Substitutions in a nanobody designed against an RNA-binding S4 domain-containing protein

The target was an RNA-binding S4 domain-containing protein from the Terrabacteria group.

Target sequence: MGTETATIRLDQFLKWMGAAQTGGEAKLYIQDGQVEVSGMVETRRGRQLREGDRVNFAGQVFLVPPLPH

Starting nanobody, numbered sequentially along the chain: QVQLQESGGGLVQAGGSLRLSCAASGRISSNYIMGWFRQAPGKEREFVAAIFWSDGYTNYADSVKGRFTISRDNAKNTVYLQMNSLKPEDTAVYYCAALSLTRVGPSEEYWGQGTQVTVSS

In silico complex, binder last:
Amino acid sequence: MGTETATIRLDQFLKWMGAAQTGGEAKLYIQDGQVEVSGMVETRRGRQLREGDRVNFAGQVFLVPPLPH
Amino acid sequence: QVQLQESGGGLVQAGGSLRLSCAASGRISSNYIMGWFRQAPGKEREFVAAIFWSDGYTNYADSVKGRFTISRDNAKNTVYLQMNSLKPEDTAVYYCAALSLTRVGPSEEYWGQGTQVTVSS
């Protein structure tokens, strides 16, 4: 059994990938239903993302990169 | 626990350049993302740039792409922000930040004290 990789919160991901400029902006986009995770609208700002998850926002797809383990 | 200290801020003419440094005390490992944020008076703190410590992958805010470059020196535990073609709207307190990713529990953000950058016309 290998060690699982880390996760990152959806709001942090949008902020630290440059898709949203502020945490407040990220919160609004998520809670307004403007963000999809792996094909499903996600309204929880604290959704944990793992390597390989796909985040769709503003016509762009952001692939969650390898995270440390 | 990571402590972050920014330096290199100051007053600069529009069109000029400035390099910010962020020294980390404490252990920085592959589970960190390092970055720069900024806050102008009356505004929320906003993202500027980030670098993944593990592989050096970088992201930038649209407003600074092509003008700012984030980089790192692993041996010195230091992150840099090279700011070129500065504009008055870049005036802000610039904060160094670190996001510590974990396998269990919430990731933690650590913040420096901030360094003032003022760009005069």

All structures and binding outcomes were computed by structure prediction, and none was measured experimentally.

The first mutant combined p.Phe52Trp and p.Asp55Ser in CDR2. Phe52 had rested on target Met17 and Pro65, while Asp55 had no consistent contact. The mutant ranked far better and became the parent sequence. Trp52 kept both contacts and added target Ile8, Phe13 and Leu67, and Ser55 met target Pro66. The larger ring probably filled this hydrophobic patch more completely, although the changes were not tested separately.

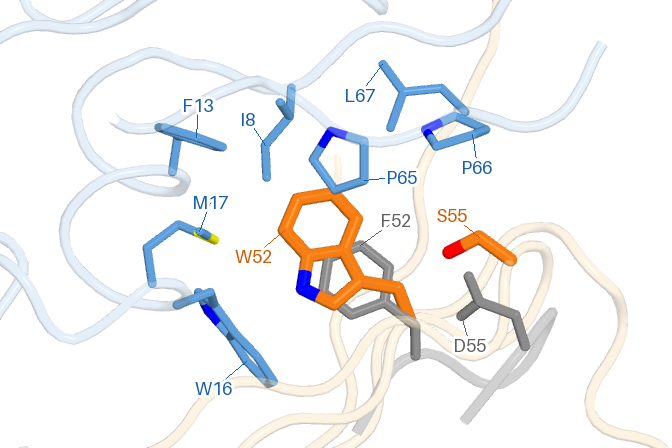
Changes p.Phe52Trp and p.Asp55Ser near target Ile8, Phe13, Met17 and Pro65 to Leu67, with old side chains gray, new ones orange and target residues blue. Throughout, dashed lines are the polar contacts of just the one model drawn; only those that persist from model to model count as bonds in the text.

Next, p.Ser55Tyr was paired with p.Ser107Asp in CDR3. Ser55 had lain against target Pro66, and Ser107 had grazed target Thr7 and Gln12. The pair was computed to be unfavorable. Tyr55 still reached only Pro66, and Asp107 formed no salt bridge with nearby target Arg9, so neither the bulk nor the charge appeared to be put to use.

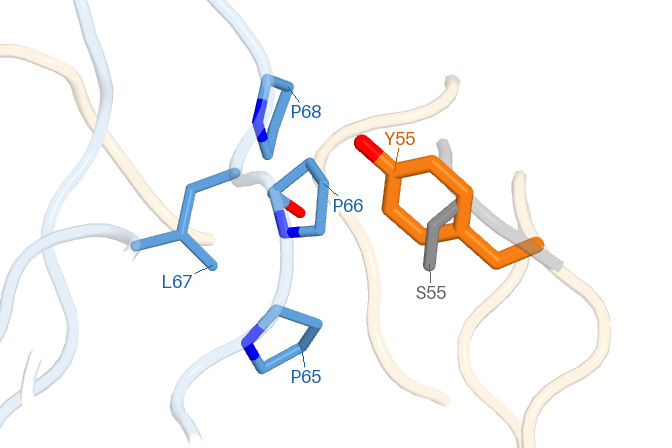
Change p.Ser55Tyr beside target Pro65 to Pro68.

The CDR3 changes p.Leu99Lys and p.Ser107Ala replaced a leucine lying against target Ile8, Gln12 and Trp16 and the same lightly engaged serine. The ranking was essentially unchanged, and the parent sequence was kept. Lys99 retained these neighbors, perhaps because its hydrocarbon stem could stand in for leucine. Ala107 made no lasting contact.

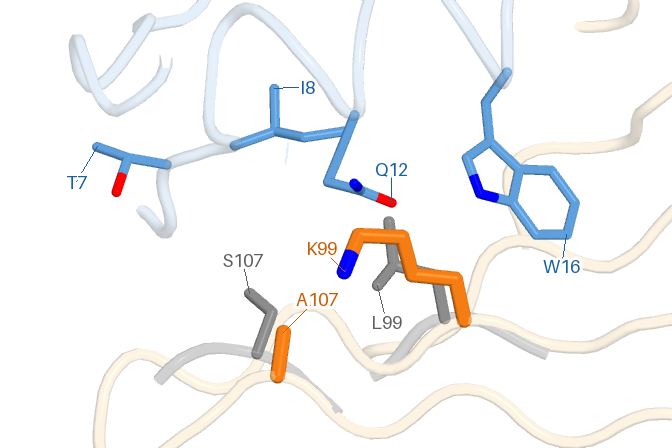
Changes p.Leu99Lys and p.Ser107Ala with target Thr7, Ile8, Gln12 and Trp16.

Another mutant carried p.Asn59Ile in CDR2 and p.Arg103Val in CDR3. Asn59 had hydrogen-bonded to the target backbone at Trp16 and Met17, and Arg103 had lain along target Thr3 and Glu4. By the model, it was far less likely to bind. Ile59 touched Met17 but could not form those bonds, Val103 reached only Glu4, and binder Trp52 lost target Phe13 and Leu67. Asn59 may have helped hold CDR2 in place.

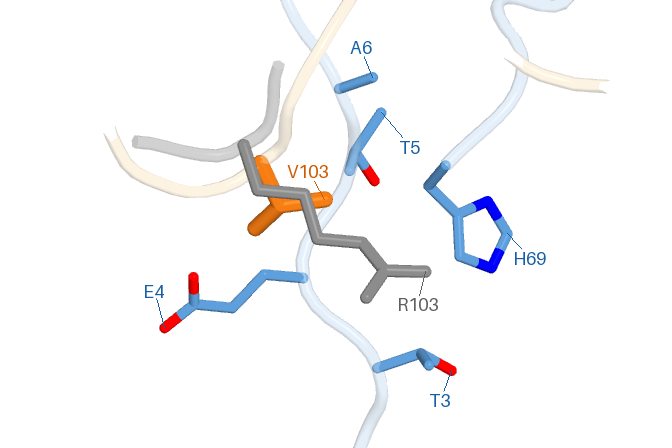
Change p.Arg103Val near target Thr3 to Ala6 and His69.

The combination of p.Ser30Glu in CDR1 and p.Leu101Phe in CDR3 altered a serine that skimmed target Pro68 and a leucine seated against target Ile8 and Pro68. It came out behind in the prediction. Glu30 remained peripheral. Phe101 added target Ala6, Thr7 and Leu67, but binder Leu99 lost target Gln12, suggesting that the ring shifted the loop.

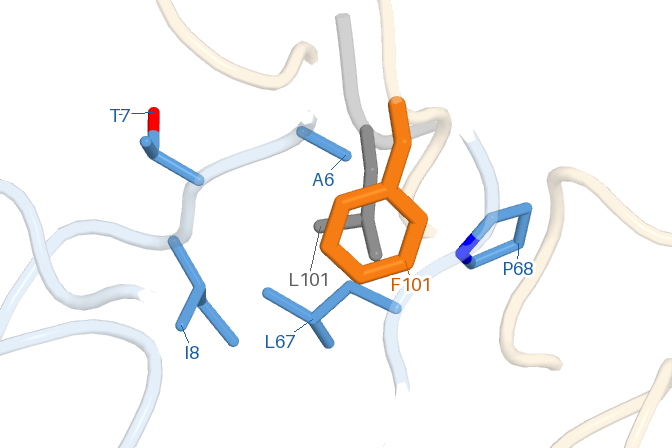
Change p.Leu101Phe among target Ala6 to Ile8, Leu67 and Pro68.

Lysines were introduced by p.Gly35Lys in CDR1 and p.Thr102Lys in CDR3. Gly35 had only brushed target Trp16, as Thr102 had target Ala6 and Thr7. This mutant ranked far worse, and the model could not place it reliably. A long, charged side chain at position 35 may have crowded Trp16, but there were no dependable contacts to check this against.

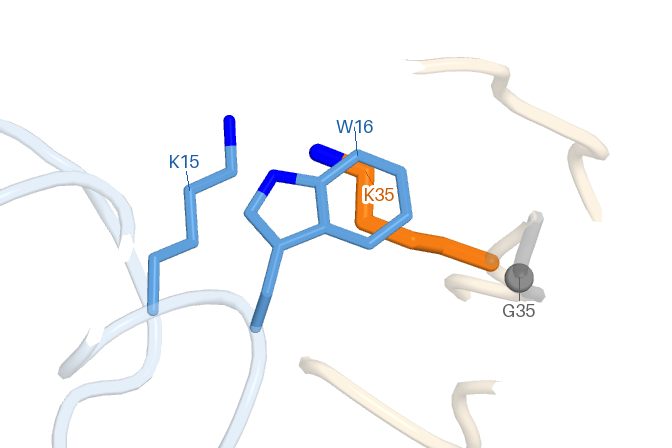
Change p.Gly35Lys, overlaid on the pose of the parent sequence, near target Lys15 and Trp16.

In the mutant with p.Ser54Asp and p.Leu101Ile, the original CDR2 serine had loosely bordered target Pro66 to Pro68, and the leucine had bridged target Ile8 and Pro68. The changes were computed to be unfavorable. Asp54 settled against Pro68, Ile101 kept only Ile8, and binder Ser55 left Pro66. Isoleucine's earlier branching may have spoiled the bridge, and a carboxylate probably suited the nonpolar prolines poorly.

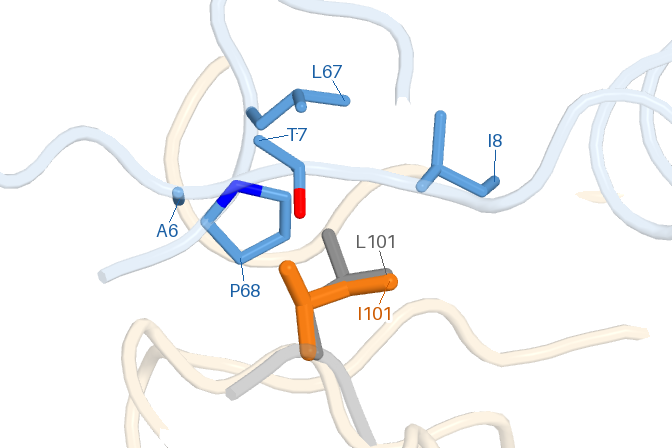
Change p.Leu101Ile among target Ala6 to Ile8, Leu67 and Pro68.

The pair p.Ser55Val and p.Thr102Met replaced hydroxyl-bearing residues, the former against target Pro66 and the latter just touching target Ala6 and Thr7. The model judged this mutant less likely to bind. Both new residues kept the same neighbors, so the added hydrophobicity brought no new contact. Binder Asn59 lost its bond to the target Met17 backbone, but the cause of the decline was unclear.

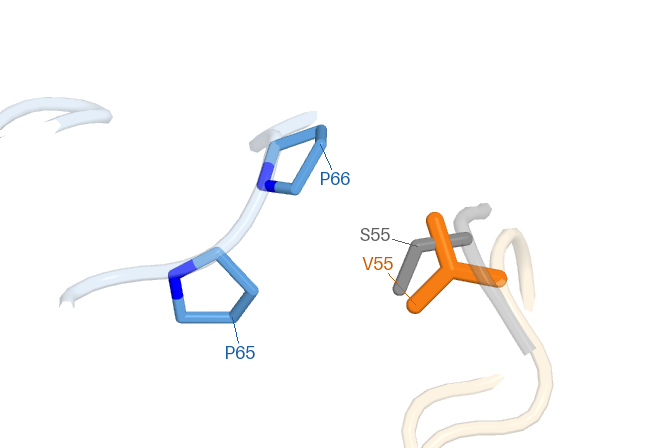
Change p.Ser55Val beside target Pro65 and Pro66.

The change p.Leu101Phe then recurred with p.Ser30Asp, again replacing the leucine on target Ile8 and Pro68 and the serine at the edge of Pro68. In the prediction, the mutant came out far behind. Asp30 hardly engaged the target, while Phe101 spread over target Thr7, Ile8, Leu67 and Pro68. Broader contact had again failed to help, possibly through a poor fit, though the contacts did not explain the size of the drop.

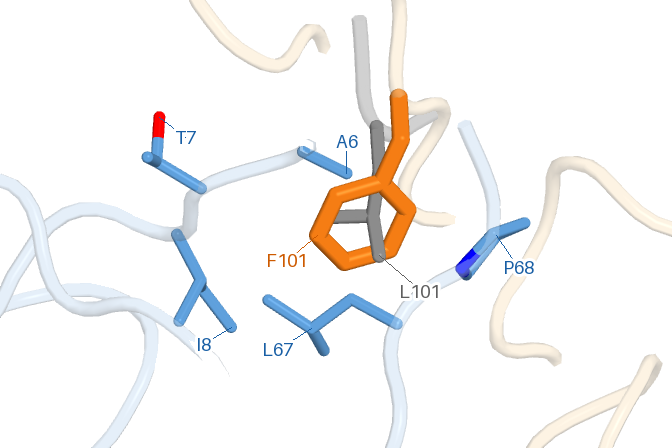
Change p.Leu101Phe, from the mutant also carrying p.Ser30Asp, near target Ala6 to Ile8, Leu67 and Pro68.

Two marginal contacts were altered by p.Ser54Val and p.Thr102Asp: that of Ser54 with target Pro66 to Pro68, and that of Thr102 with target Ala6 and Thr7. The mutant ranked worse. Val54 rested on Pro68 alone, and Asp102 had no stable partner. Valine may have been too short to cover this stretch, and aspartate found nothing to offset its charge.

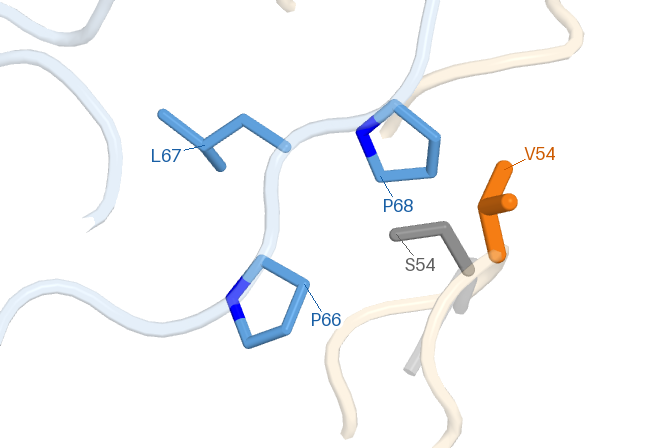
Change p.Ser54Val beside target Pro66, Leu67 and Pro68.

The CDR2 changes p.Trp52Leu and p.Tyr57Phe removed the tryptophan from target Ile8, Phe13, Met17, Pro65 and Leu67 and the hydroxyl from a tyrosine on Met17 and Pro65. Together they were computed to be strongly unfavorable. Leu52 merely grazed target Pro65 and Pro66, Phe57 kept only Pro65, and binder Asn59 lost both bonds to the target backbone. Leucine was probably too small to fill the patch and support the loop.

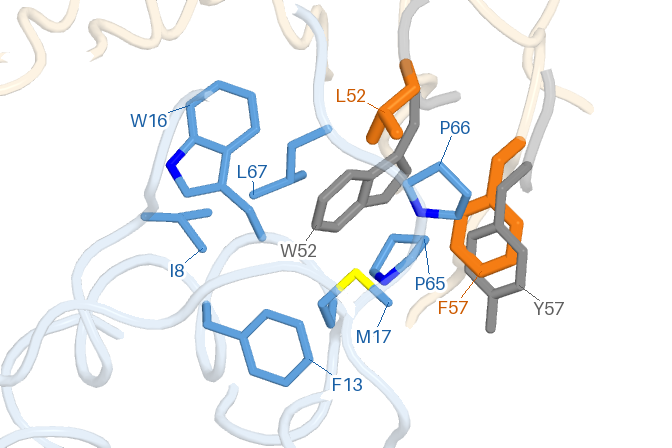
Changes p.Trp52Leu and p.Tyr57Phe near target Ile8, Phe13, Trp16, Met17 and Pro65 to Leu67.

A further mutant joined p.Gly35Phe, at the glycine bordering target Trp16, with p.Leu101Val, at the leucine spanning target Ile8 and Pro68. It was far less likely to bind, by the model, and no reliable binding geometry emerged. As with lysine, a large residue at position 35 plausibly obstructed Trp16, although the shorter Val101 could also have contributed.

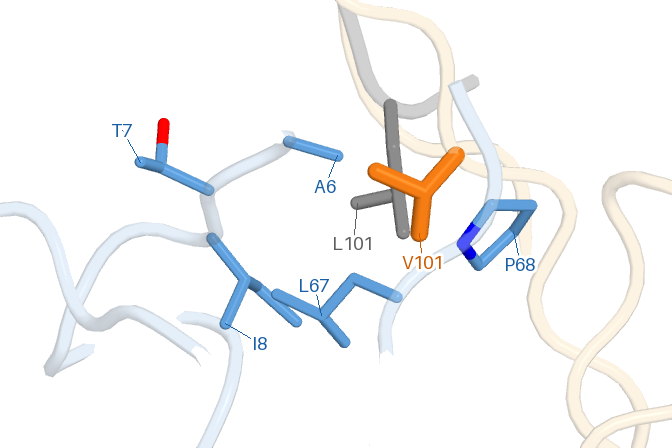
Change p.Leu101Val near target Ala6 to Ile8, Leu67 and Pro68.

The reversion p.Trp52Phe was combined with p.Asn59Phe. Trp52 had covered the hydrophobic patch around target Phe13, and Asn59 had bonded to the target backbone at Trp16 and Met17. This combination came out behind in the prediction. Phe52 held target Phe13, Pro65 and Leu67 but lost Ile8 and Met17, and Phe59 touched Met17 without hydrogen bonding. Either loss could have accounted for the result.

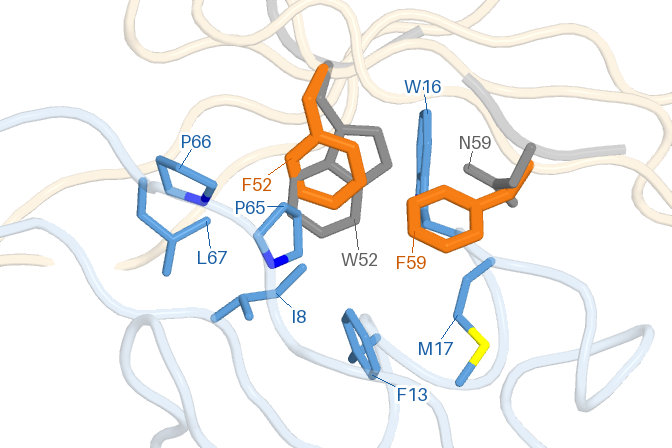
Changes p.Trp52Phe and p.Asn59Phe near target Ile8, Phe13, Trp16, Met17 and Pro65 to Leu67.

With p.Asn59Asp and p.Arg103His, the backbone-bonding asparagine was replaced again, along with the arginine beside target Thr3 and Glu4. The mutant ranked worse. His103 lay on target Glu4 and Thr5, while Asp59 touched target Met17 but made neither hydrogen bond. Aspartate resembles asparagine in shape yet cannot normally donate to backbone carbonyls, suggesting that position 59 needed a donor.

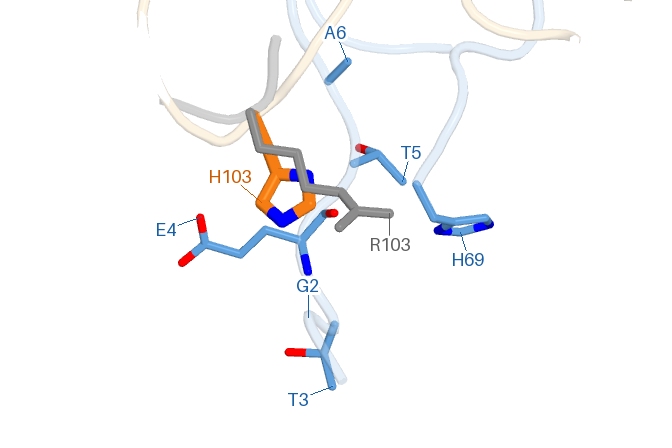
Change p.Arg103His near target Gly2 to Ala6 and His69.

The changes p.Ile33Val in CDR1 and p.Val104Gly in CDR3 shortened an isoleucine on target Trp16 and a valine with no regular target contact. The pair was computed to be favorable, and this mutant became the parent sequence. Val33 stayed on Trp16, Gly104 lightly touched target Thr7, and binder Asn31 left target Pro68. These small differences did not explain the gain, though glycine may have let CDR3 settle more easily.

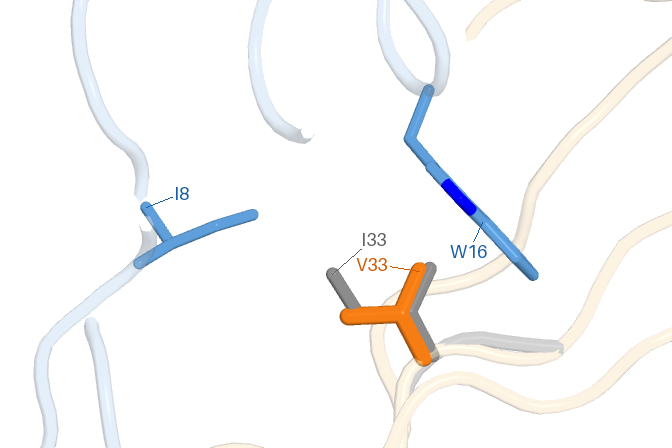
Change p.Ile33Val with target Ile8 and Trp16.

On that background, p.Ser30Asp and p.Ser54Tyr replaced two serines that both now lay against target Pro68. The mutant was more likely to bind, by the model, and was carried forward. Asp30 stayed on Pro68, while Tyr54 extended across target Pro66, Leu67 and Pro68. Aromatic rings pack well against proline, which probably helped, although neither change was isolated. The gain came despite binder Glu44 leaving target Thr22 and binder Asn59 losing its bond to the target Met17 backbone.

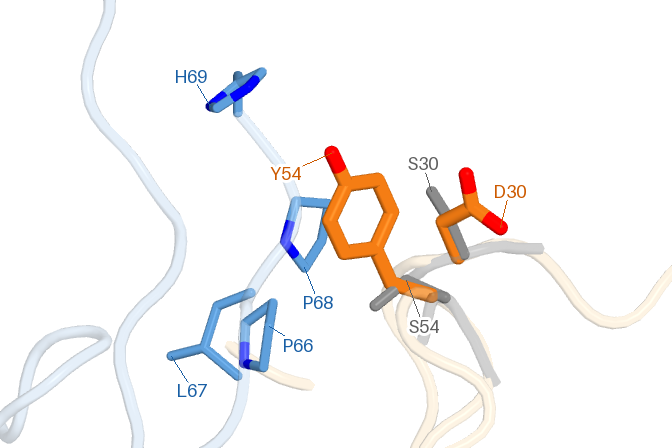
Changes p.Ser54Tyr and p.Ser30Asp beside target Pro66 to His69.

This mutant was the best overall, ranking far better than the starting nanobody with a confidently predicted interface. It carried p.Ser30Asp, p.Ile33Val, p.Phe52Trp, p.Ser54Tyr, p.Asp55Ser and p.Val104Gly.

Final sequence: QVQLQESGGGLVQAGGSLRLSCAASGRISDNYVMGWFRQAPGKEREFVAAIWWYSGYTNYADSVKGRFTISRDNAKNTVYLQMNSLKPEDTAVYYCAALSLTRGGPSEEYWGQGTQVTVSS

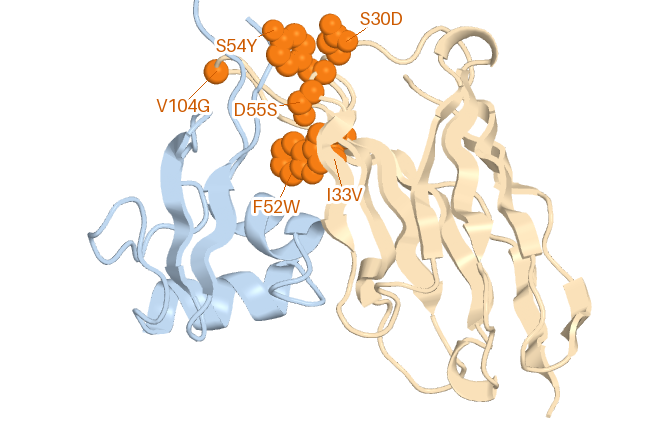
The final complex, with the target pale blue, the binder pale orange and side chains differing from the start as orange spheres.

Overall, the predictions favored close hydrophobic coverage with a few polar anchors. Target Trp16 was surrounded by binder Val33, Phe37, Phe47, Ala97 and Leu99, with Gly35 apparently leaving it room. The patch formed by target Ile8, Phe13, Met17, Pro65 and Leu67 was best served by tryptophan at binder position 52. Target Pro66 to Pro68 suited tyrosine at binder position 54 with a small serine at 55, and leucine at 101 bridged target Ile8 and Pro68. The polar anchors were binder Asn59 on the target Trp16 backbone, binder Thr102 on target Thr7, and binder Glu109, never varied, which formed a salt bridge with target Lys15 and a hydrogen bond with Trp16.

Because changes came in pairs, individual preferences remained inferences. The predictions disfavored mutants with bulk at binder position 35, a smaller residue at 52, valine or tyrosine at 55, no side-chain hydrogen-bond donor at 59, or any tested replacement of Leu101 or Thr102.